This site posed a problem of mixed chemistry. A binder had to bury a greasy patch spread over helices and neighboring loops while also satisfying the aspartates, arginine and asparagines around its edge. The target was a DMP19 family protein from Methylomicrobium lacus, and the starting binder was a helical miniprotein of 67 residues. Every structure and every effect on binding described here was computed, and none was measured.

Target sequence: MADLIDTTVDKLIRRGFDPMRSPFAHKVAVMLVTAQGIIDNGGFEYLFGNPFHQETRLEDFIAVYEAVGAAKSAEAFQVALTRWREGLSDFESLDAVLWANSEANYKKLDEYIVNHESEYV

Starting binder: MSISREEFRAELDPLFDEAEAAGASSEELFDAGLELVRRHFPDDPESIPRFRYVVIQVLMLRLFRRA

Predicted starting complex, target first:
Amino acid sequence: MADLIDTTVDKLIRRGFDPMRSPFAHKVAVMLVTAQGIIDNGGFEYLFGNPFHQETRLEDFIAVYEAVGAAKSAEAFQVALTRWREGLSDFESLDAVLWANSEANYKKLDEYIVNHESEYV
Amino acid sequence: MSISREEFRAELDPLFDEAEAAGASSEELFDAGLELVRRHFPDDPESIPRFRYVVIQVLMLRLFRRA
């Protein structure tokens, strides 16, 4: 599980992942691993503390969780994004959703990569 | 005894600042980060994967900042 995700993400980063131009399947692997890891370490506060470039599509984070079938995590992410855009910083219950589903989300990502193998060649 | 994630990020950021200013490629930045992991954990196979994810997280946050 970790070997396939690690190998895939490693390859995509080395080739020059671009959140504006890379294929959606590449965003699924790179952005999910990134967001989940950041949230596991410091919650949505850590993620949204980054001064994102104005053209970065934050909705892509939600889309990648949706794509792997992580519906609860995608819903929590949408609520967190909405709160952040309204200037709110109460993320504790939303962090808890992402923390509780972290292992399952990585498993779903592994399954996604297997099922979309041709996108990662 | 071992470096914390926060202490490691504090070493990683100036490393990436210098490399980016010198025009490093994505591959060169990633390799520089991984070398820093190996420097801190030469005989600790359990720490290497954890800190590899820290390298990825920092690189990607910097990339999203630049977009």
């Amino acid at each position: 599980m970790a070997d396939l995700i690690d190998t895939t993400v490693d390859k995509l980063i080395r080739r020059g992942f671009d959140p504006m131009r890379s294929p959606f399947a590449h965003k699924v692997a790179v952005m999910l691993v990134t967001a989940q890891g950041i949230i596991d370490n410091g919650g949505f506060e850590y993620l949204f503390g980054n001064p994102f470039h104005q053209e970065t599509r934050l909705e892509d984070f939600i889309a990648v969780y949706e794509a792997v079938g992580a519906a609860k995590s995608a819903e929590a992410f949408q609520v967190a994004l909405t709160r952040w855009r309204e200037g709110l910083s109460d993320f504790e219950s939303l962090d808890a959703v992402l923390w509780a589903n972290s292992e399952a989300n990585y498993k779903k990502l592994d399954e996604y990569i297997v099922n979309h193998e041709s996108e990662y060649v | 005894m071992s470096i914390s994630r926060e202490e490691f990020r504090a070493e990683l950021d100036p490393l990436f600042d210098e490399a980016e200013a010198a025009g490093a490629s994505s591959e060169e930045l990633f390799d520089a980060g991984l070398e820093l992991v190996r420097r801190h954990f030469p005989d600790d196979p359990e720490s290497i994967p954890r800190f590899r994810y820290v390298v990825i997280q920092v690189l990607m946050l910097r990339l999203f900042r630049r977009a």

In the starting model, the binder's third helix did most of the work, laying Ile56, Met60, Leu61 and Phe64 across the hydrophobic patch. The second helix faced the target's Ile13 and Arg14, and the first reached the target's Asn41 and Tyr46. Each round was built on, and compared with, the best design so far, called the parent.

## Round 1: R5M/I56V

In the R5M/I56V variant, the predicted association with the target was weaker than in the parent. The binder's Arg5, on the first helix, had rested against the target's Asn41, which methionine only grazed. On the third helix, Val56 kept isoleucine's contact with the target's Ile13, though with one carbon fewer. Both substitutions plausibly thinned the packing, but their effects could not be separated. The starting design remained the parent.

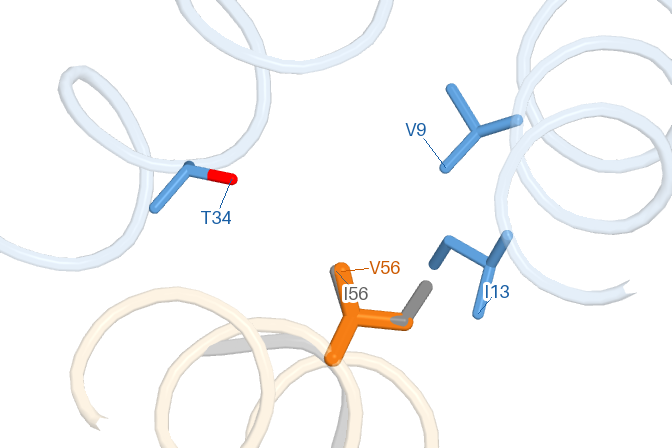
I56V near the target's Val9, Ile13 and Thr34, with the old side chain in gray, the new one in orange and target residues in blue. The close-ups each come from a single predicted structure, whose polar contacts are dashed; the description keeps to bonds found in a majority of the models.

## Round 2: L63R/R66S

For this binder, L63R/R66S was predicted to be roughly neutral for binding. Leu63, late in the third helix, had touched the target's Phe17 and Pro19, and arginine retained only Pro19. Position 66, in the binder's tail, just brushed the target's His53 as either arginine or serine.

Elsewhere, the binder's Phe64 picked up the target's Thr34, while binder Arg65 and the Leu61 backbone lost their hydrogen bonds to the target's Asn50. Those bonds could apparently go without an obvious net cost. With no gain, the parent stayed.

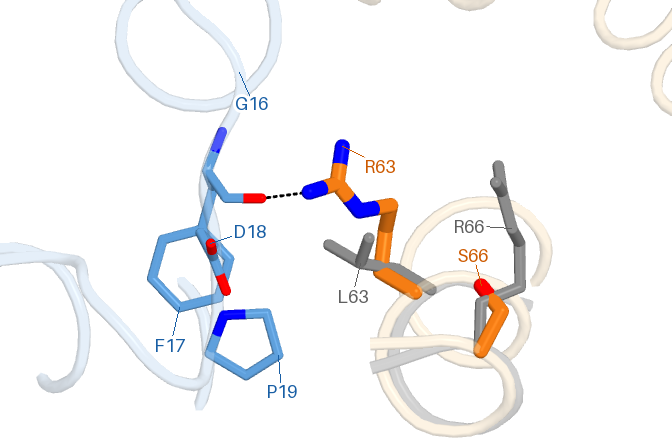
L63R and R66S, shown with the target's Gly16, Phe17, Asp18 and Pro19.

## Round 3: I56V/L61H

I56V/L61H came out as probably far looser than the parent, and the model could not place the binder with confidence. The binder's Leu61 had nestled among the target's Ile38, Tyr46 and Asn50. A polar imidazole would be costly to bury there without suitable hydrogen-bond partners. Because Val56 had allowed a bound model in round 1, histidine was the likelier culprit, though it was never tested alone. The pair was discarded.

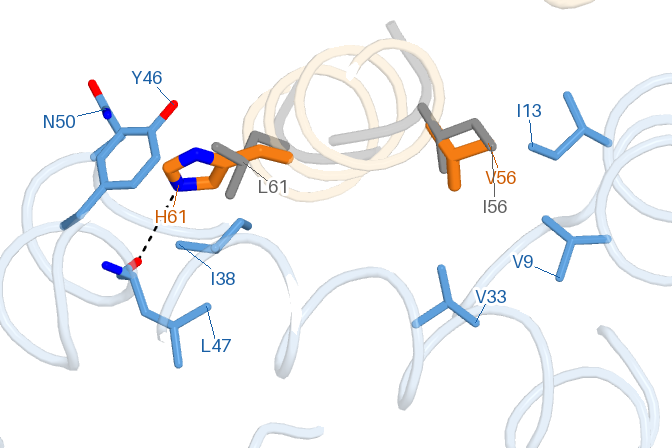
L61H and I56V among the target's Val9, Ile13, Val33, Ile38, Tyr46, Leu47 and Asn50.

## Round 4: R5N/R65N

With R5N/R65N, the modelled interaction was weaker than the parent's. The binder's Asn5 made a hydrogen bond to the target's Asn41 in place of arginine's packing. At the end of the third helix, Asn65 still touched the target's Pro51 but lost arginine's hydrogen bond to the target's Asn50, and the binder's Leu61 backbone bond went too.

Since round 2 had tolerated losing those same bonds, the reduced surface of two short side chains may have mattered more. Neither substitution was kept.

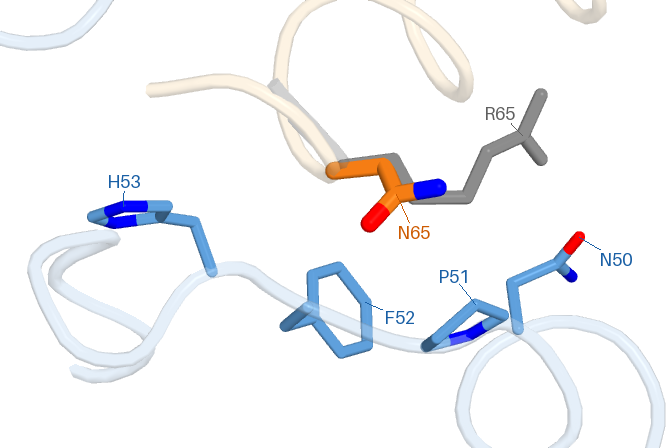
R65N beside the target's Asn50, Pro51, Phe52 and His53.

## Round 5: P49R/F64M

P49R/F64M was predicted to help binding. Pro49, early in the binder's third helix, had made no consistent contact, whereas arginine formed salt bridges with the target's Asp3 and Asp6. Met64 occupied the same pocket as phenylalanine, lined by the target's Pro19, Met31, Phe52, Thr56 and Phe61, and preserved the hydrogen bonds from its backbone to the target's His53 and Thr56.

The binder's Tyr53 also settled against the target's Asp6, and its Leu61 against the target's Phe52, while its Leu63 left the target's Phe17. Better charge pairing and a more adaptable pocket residue could each have contributed. This variant became the parent.

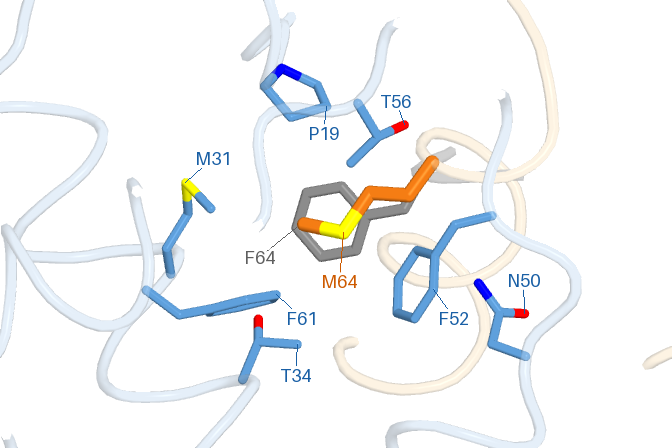
F64M amid the target's Pro19, Met31, Thr34, Asn50, Phe52, Thr56 and Phe61.

## Round 6: L34M/M64F

L34M/M64F was probably a looser binder than the new parent, according to the model. Leu34, on the second helix, had only skimmed the target's Arg14, and methionine made no lasting contact. The restored Phe64 met the same pocket residues as methionine had, but the binder's Leu61 lost the target's Phe52.

That contact had arrived with Met64 and left with it, hinting that the flexible side chain let its neighbor seat better. L34M prevented a clean test, and the parent kept Leu34 and Met64.

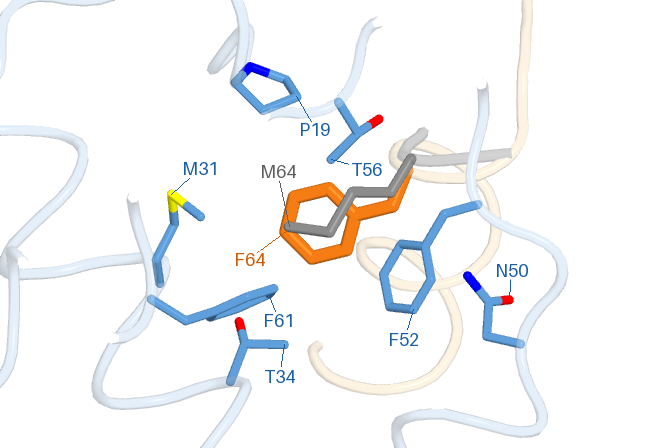
M64F amid the target's Pro19, Met31, Thr34, Asn50, Phe52, Thr56 and Phe61.

## Round 7: F30L/M64I

The F30L/M64I variant was predicted to hold the target much more weakly than the parent did. Phe30, on the binder's second helix, had covered the target's Asp10, Ile13 and Arg14, while leucine reached only Arg14. Ile64 lost the target's Met31 and Thr56, along with the backbone-mediated hydrogen bonds at that position. Several other contacts disappeared, including the salt bridge from binder Arg49 to target Asp6.

Both replacements were hydrophobic, so shape was the likely issue: leucine lacks a ring's broad face, and β-branched isoleucine lacks the reach of methionine or phenylalanine. Both were dropped.

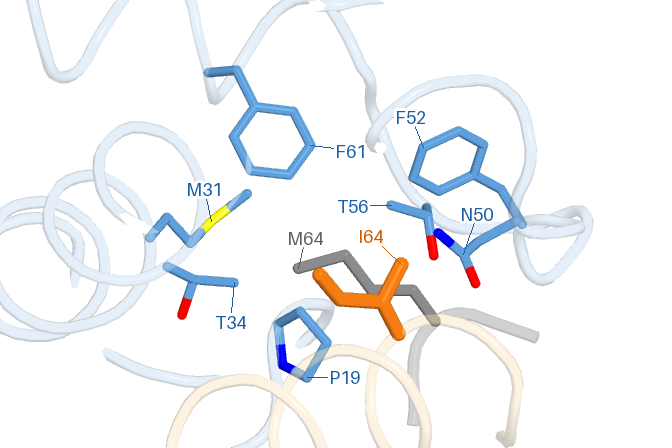
M64I amid the target's Pro19, Met31, Thr34, Asn50, Phe52, Thr56 and Phe61.

## Round 8: L61Y/R66T

In the prediction, L61Y/R66T hindered binding severely. The binder's Tyr61 still touched the target's Ile38, Asn50 and Phe52 and hydrogen-bonded to Asn50, but it lost the target's Tyr46. Thr66 gave up a marginal contact with the target's His53, and the binder's Met64 and Ala67 lost their holds on that histidine too. Binder Arg5 also lost a hydrogen bond to target Asn41.

A ring too bulky for the leucine site may have displaced the end of the helix. The parent was retained.

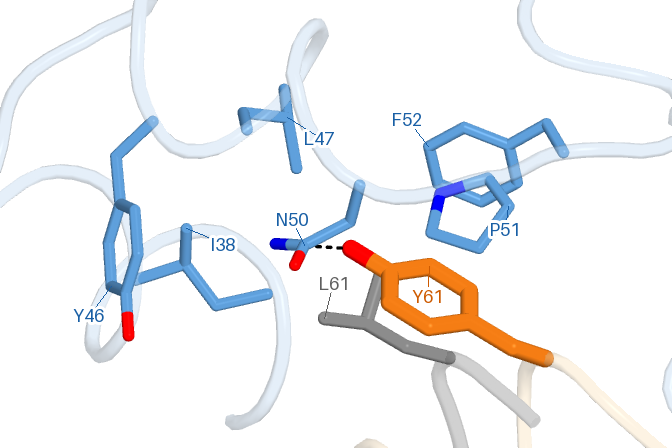
L61Y with the target's Ile38, Tyr46, Leu47, Asn50, Pro51 and Phe52.

## Round 9: I56H/R65M

The model marked I56H/R65M as probably much looser than the parent. The binder's His56 touched the target's Val9 as well as Ile13, but it set a polar ring against aliphatic side chains. Met65 kept the target's Pro51 and lost Asn50. The binder's Leu61 also lost its contact with the target's Tyr46 and its backbone bond to Asn50.

The extra contact at position 56 may have reflected crowding more than fit. Neither substitution went forward.

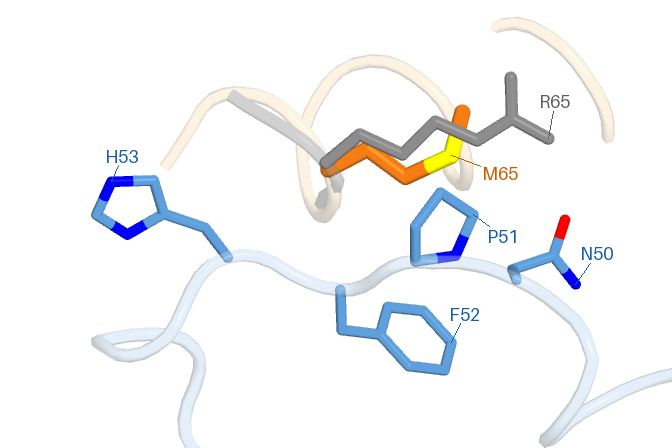
R65M beside the target's Asn50, Pro51, Phe52 and His53.

## Round 10: R9F/L59P

For R9F/L59P, the computed association was far weaker than the parent's, with no reliable bound arrangement. The binder's Arg9 had lain against the target's Tyr46, and its Leu59 had scarcely met the target's Ile13.

Position 59, however, sat in the middle of the main binding helix. Proline lacks the amide hydrogen that a helix needs there, so a distorted helix was the most plausible explanation. The round said little about Phe9 itself, and the parent stood.

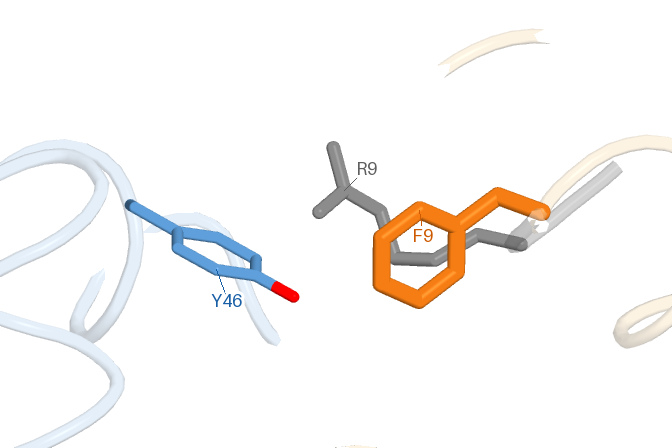
R9F near the target's Tyr46, with the variant overlaid on the parent's pose.

## Round 11: E27L/D31E

Introducing E27L/D31E was expected to help binding. Both positions lay on the binder's second helix, and both acids had formed salt bridges with the target's Arg14. Leu27 gave up its bridge but stayed against the arginine, while the longer Glu31 maintained the charge pairing.

One acid may have sufficed for the guanidinium, leaving leucine to cover the arginine's hydrocarbon stem. The contacts alone did not explain the gain, since binder Phe30 also lost target Asp10, and binder Arg52 lost its hydrogen bond to the target's Asp6 backbone. Both substitutions joined the parent.

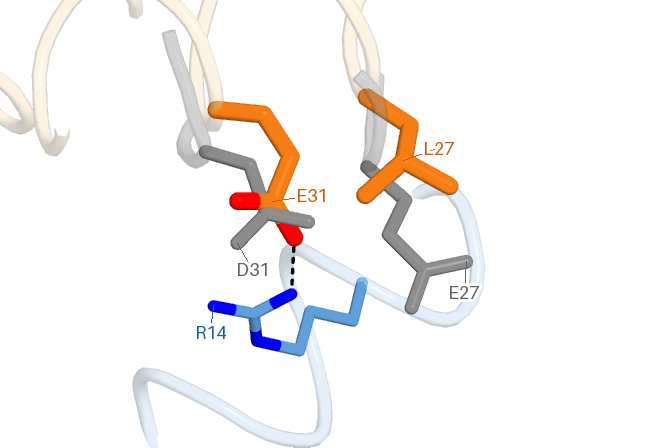
E27L and D31E beside the target's Arg14.

## Round 12: F30M/R65K

F30M/R65K looked far looser than the parent in the prediction. The binder's Phe30 had pressed against the target's Ile13 and Arg14, but methionine only grazed Asp10 and Ile13. Lys65 preserved the charge and the contact with target Pro51, yet the hydrogen bonds from binder positions 65 and 61 to target Asn50 vanished.

A new contact between binder Ile56 and target Val9 did not compensate. As in round 7, losing the ring at position 30 was a likely contributor, and the variant was set aside.

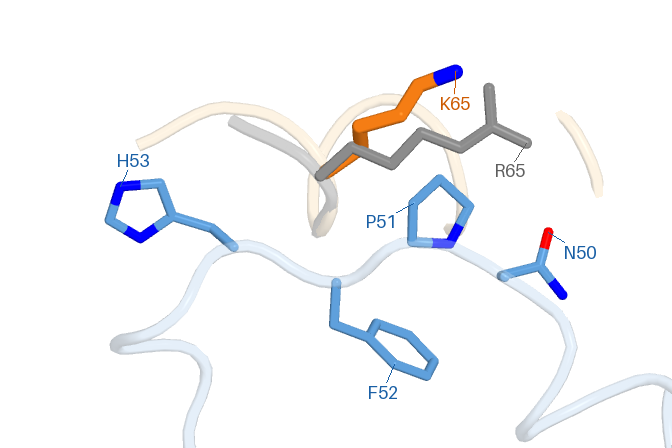
R65K beside the target's Asn50, Pro51, Phe52 and His53.

## Round 13: R49E/L63V

In the R49E/L63V variant, predicted binding was much weaker than in the parent. The binder's Arg49 had paired with the target's Asp6, and glutamate put a negative charge beside that same carboxylate. Val63 kept leucine's contact with the target's Pro19.

Turning attraction into repulsion was the most direct explanation, although valine's lower helix propensity could have added to the loss. The parent was unchanged.

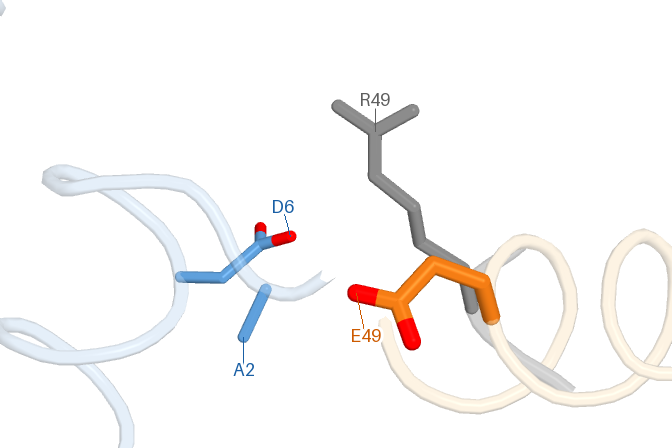
R49E near the target's Ala2 and Asp6.

## Round 14: Q57L/L63M

Q57L/L63M was computed to hinder binding greatly, leaving the binder without a trustworthy placement. Gln57, central in the third helix, had lain over the target's Gly37 and Ile38 while hydrogen-bonding to the target's Asn41. Leucine could not make that bond and might have left the asparagine buried without a partner.

Methionine seemed a mild replacement for binder Leu63, beside target Pro19, where even arginine had been tolerated. Suspicion therefore fell mainly on Q57L. Neither was kept.

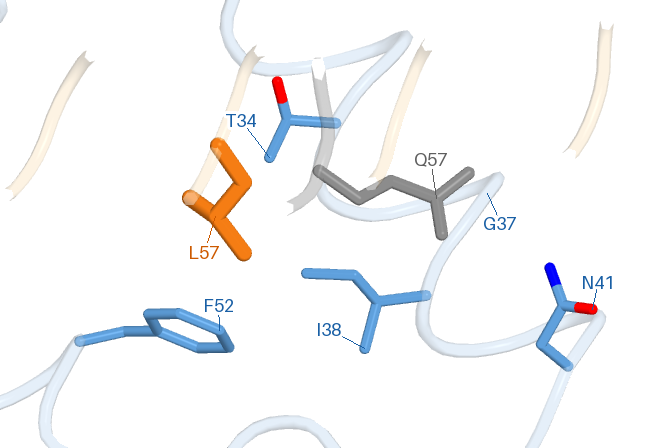
Q57L with the target's Thr34, Gly37, Ile38, Asn41 and Phe52.

## Round 15: L34F/I56F

L34F/I56F was probably far looser than the parent, by the model's estimate. The binder's Phe34 merely brushed the target's Asp10 and Arg14. Its Phe56 added the target's Val9 to the Ile13 contact, and its Phe30 regained the target's Asp10.

Nothing in these contacts accounted for so large a drop. Two new rings may have crowded the binder's helices, which would agree with the result for His56. The parent carried on.

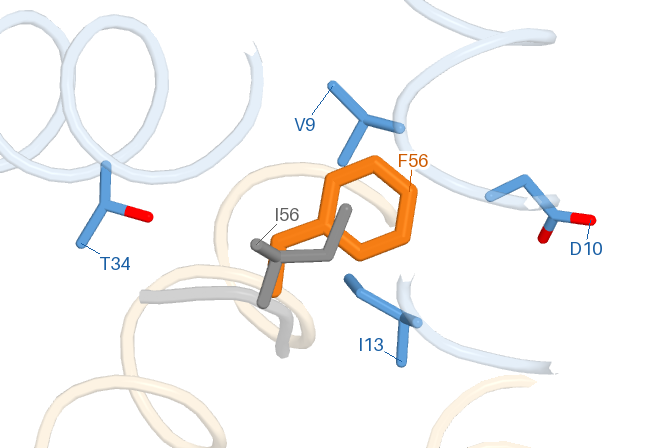
I56F near the target's Val9, Asp10, Ile13 and Thr34.

## Round 16: F30E/R66V

With F30E/R66V, the predicted interaction was far weaker than the parent's, and no dependable complex emerged. Glutamate removed the binder's aromatic cover from the target's Ile13 and Arg14 and probably brought a negative charge near the target's Asp10. Binder Arg66 had made only glancing contact with target His53, so F30E was the likelier cause. The variant was rejected.

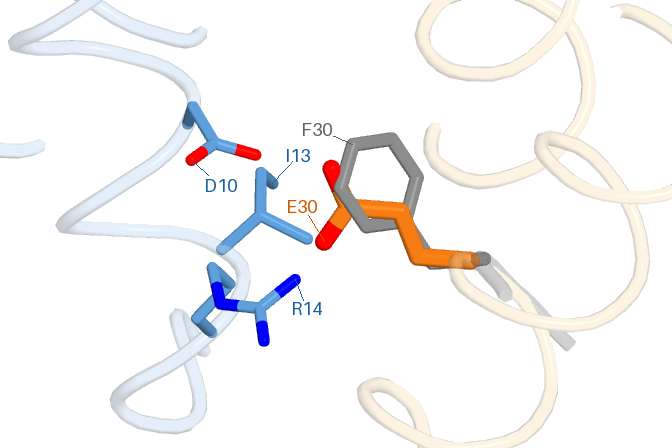
F30E with the target's Asp10, Ile13 and Arg14.

## The resulting design

The best design was the round 11 variant, carrying E27L/D31E/P49R/F64M. It was predicted to bind better than the starting design, with a confidently modelled interface.

Final binder: MSISREEFRAELDPLFDEAEAAGASSLELFEAGLELVRRHFPDDPESIRRFRYVVIQVLMLRLMRRA

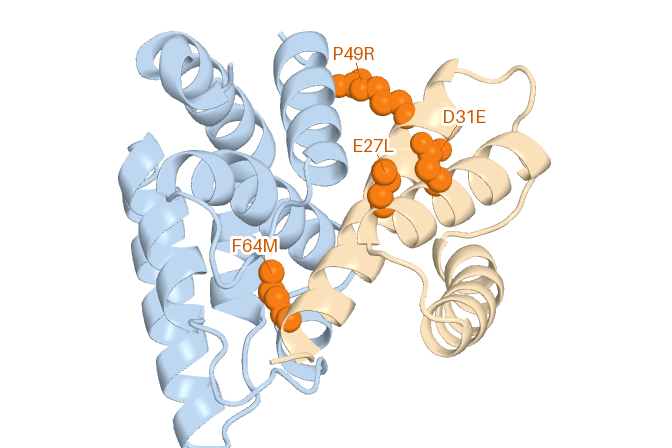
The whole final complex, with the target in pale blue, the binder in pale orange and the side chains that differ from the start as orange spheres.

Because substitutions always came in pairs, preferences at single positions remained inferences. The predictions favored an unbroken third helix with closely fitted hydrophobic side chains: Ile56 against the target's Ile13, Leu61 against the target's Ile38, Tyr46 and Phe52, and Met64 in the pocket by the target's Met31 and Phe61. The binder's Met60 spanned the target's Ile13, Phe17, Val30 and Thr34, but was never varied. On the second helix, they favored an aromatic Phe30 over the target's Ile13 and Arg14.

Around that core, they favored matched polar partners from the binder: Arg49 for the target's Asp6, Gln57 and Arg5 for its Asn41, Arg65 for its Asn50 and Pro51, and Glu31 with Leu27 for its Arg14. Binder positions 63 and 66 appeared more forgiving, at least toward arginine and serine, respectively. The changes to avoid, going by these predictions, were rings at binder positions 56 or 61, β-branching at 64, loss of the ring at 30 or the amide at 57, an acid facing the target's aspartates, and proline in the middle of the binding helix.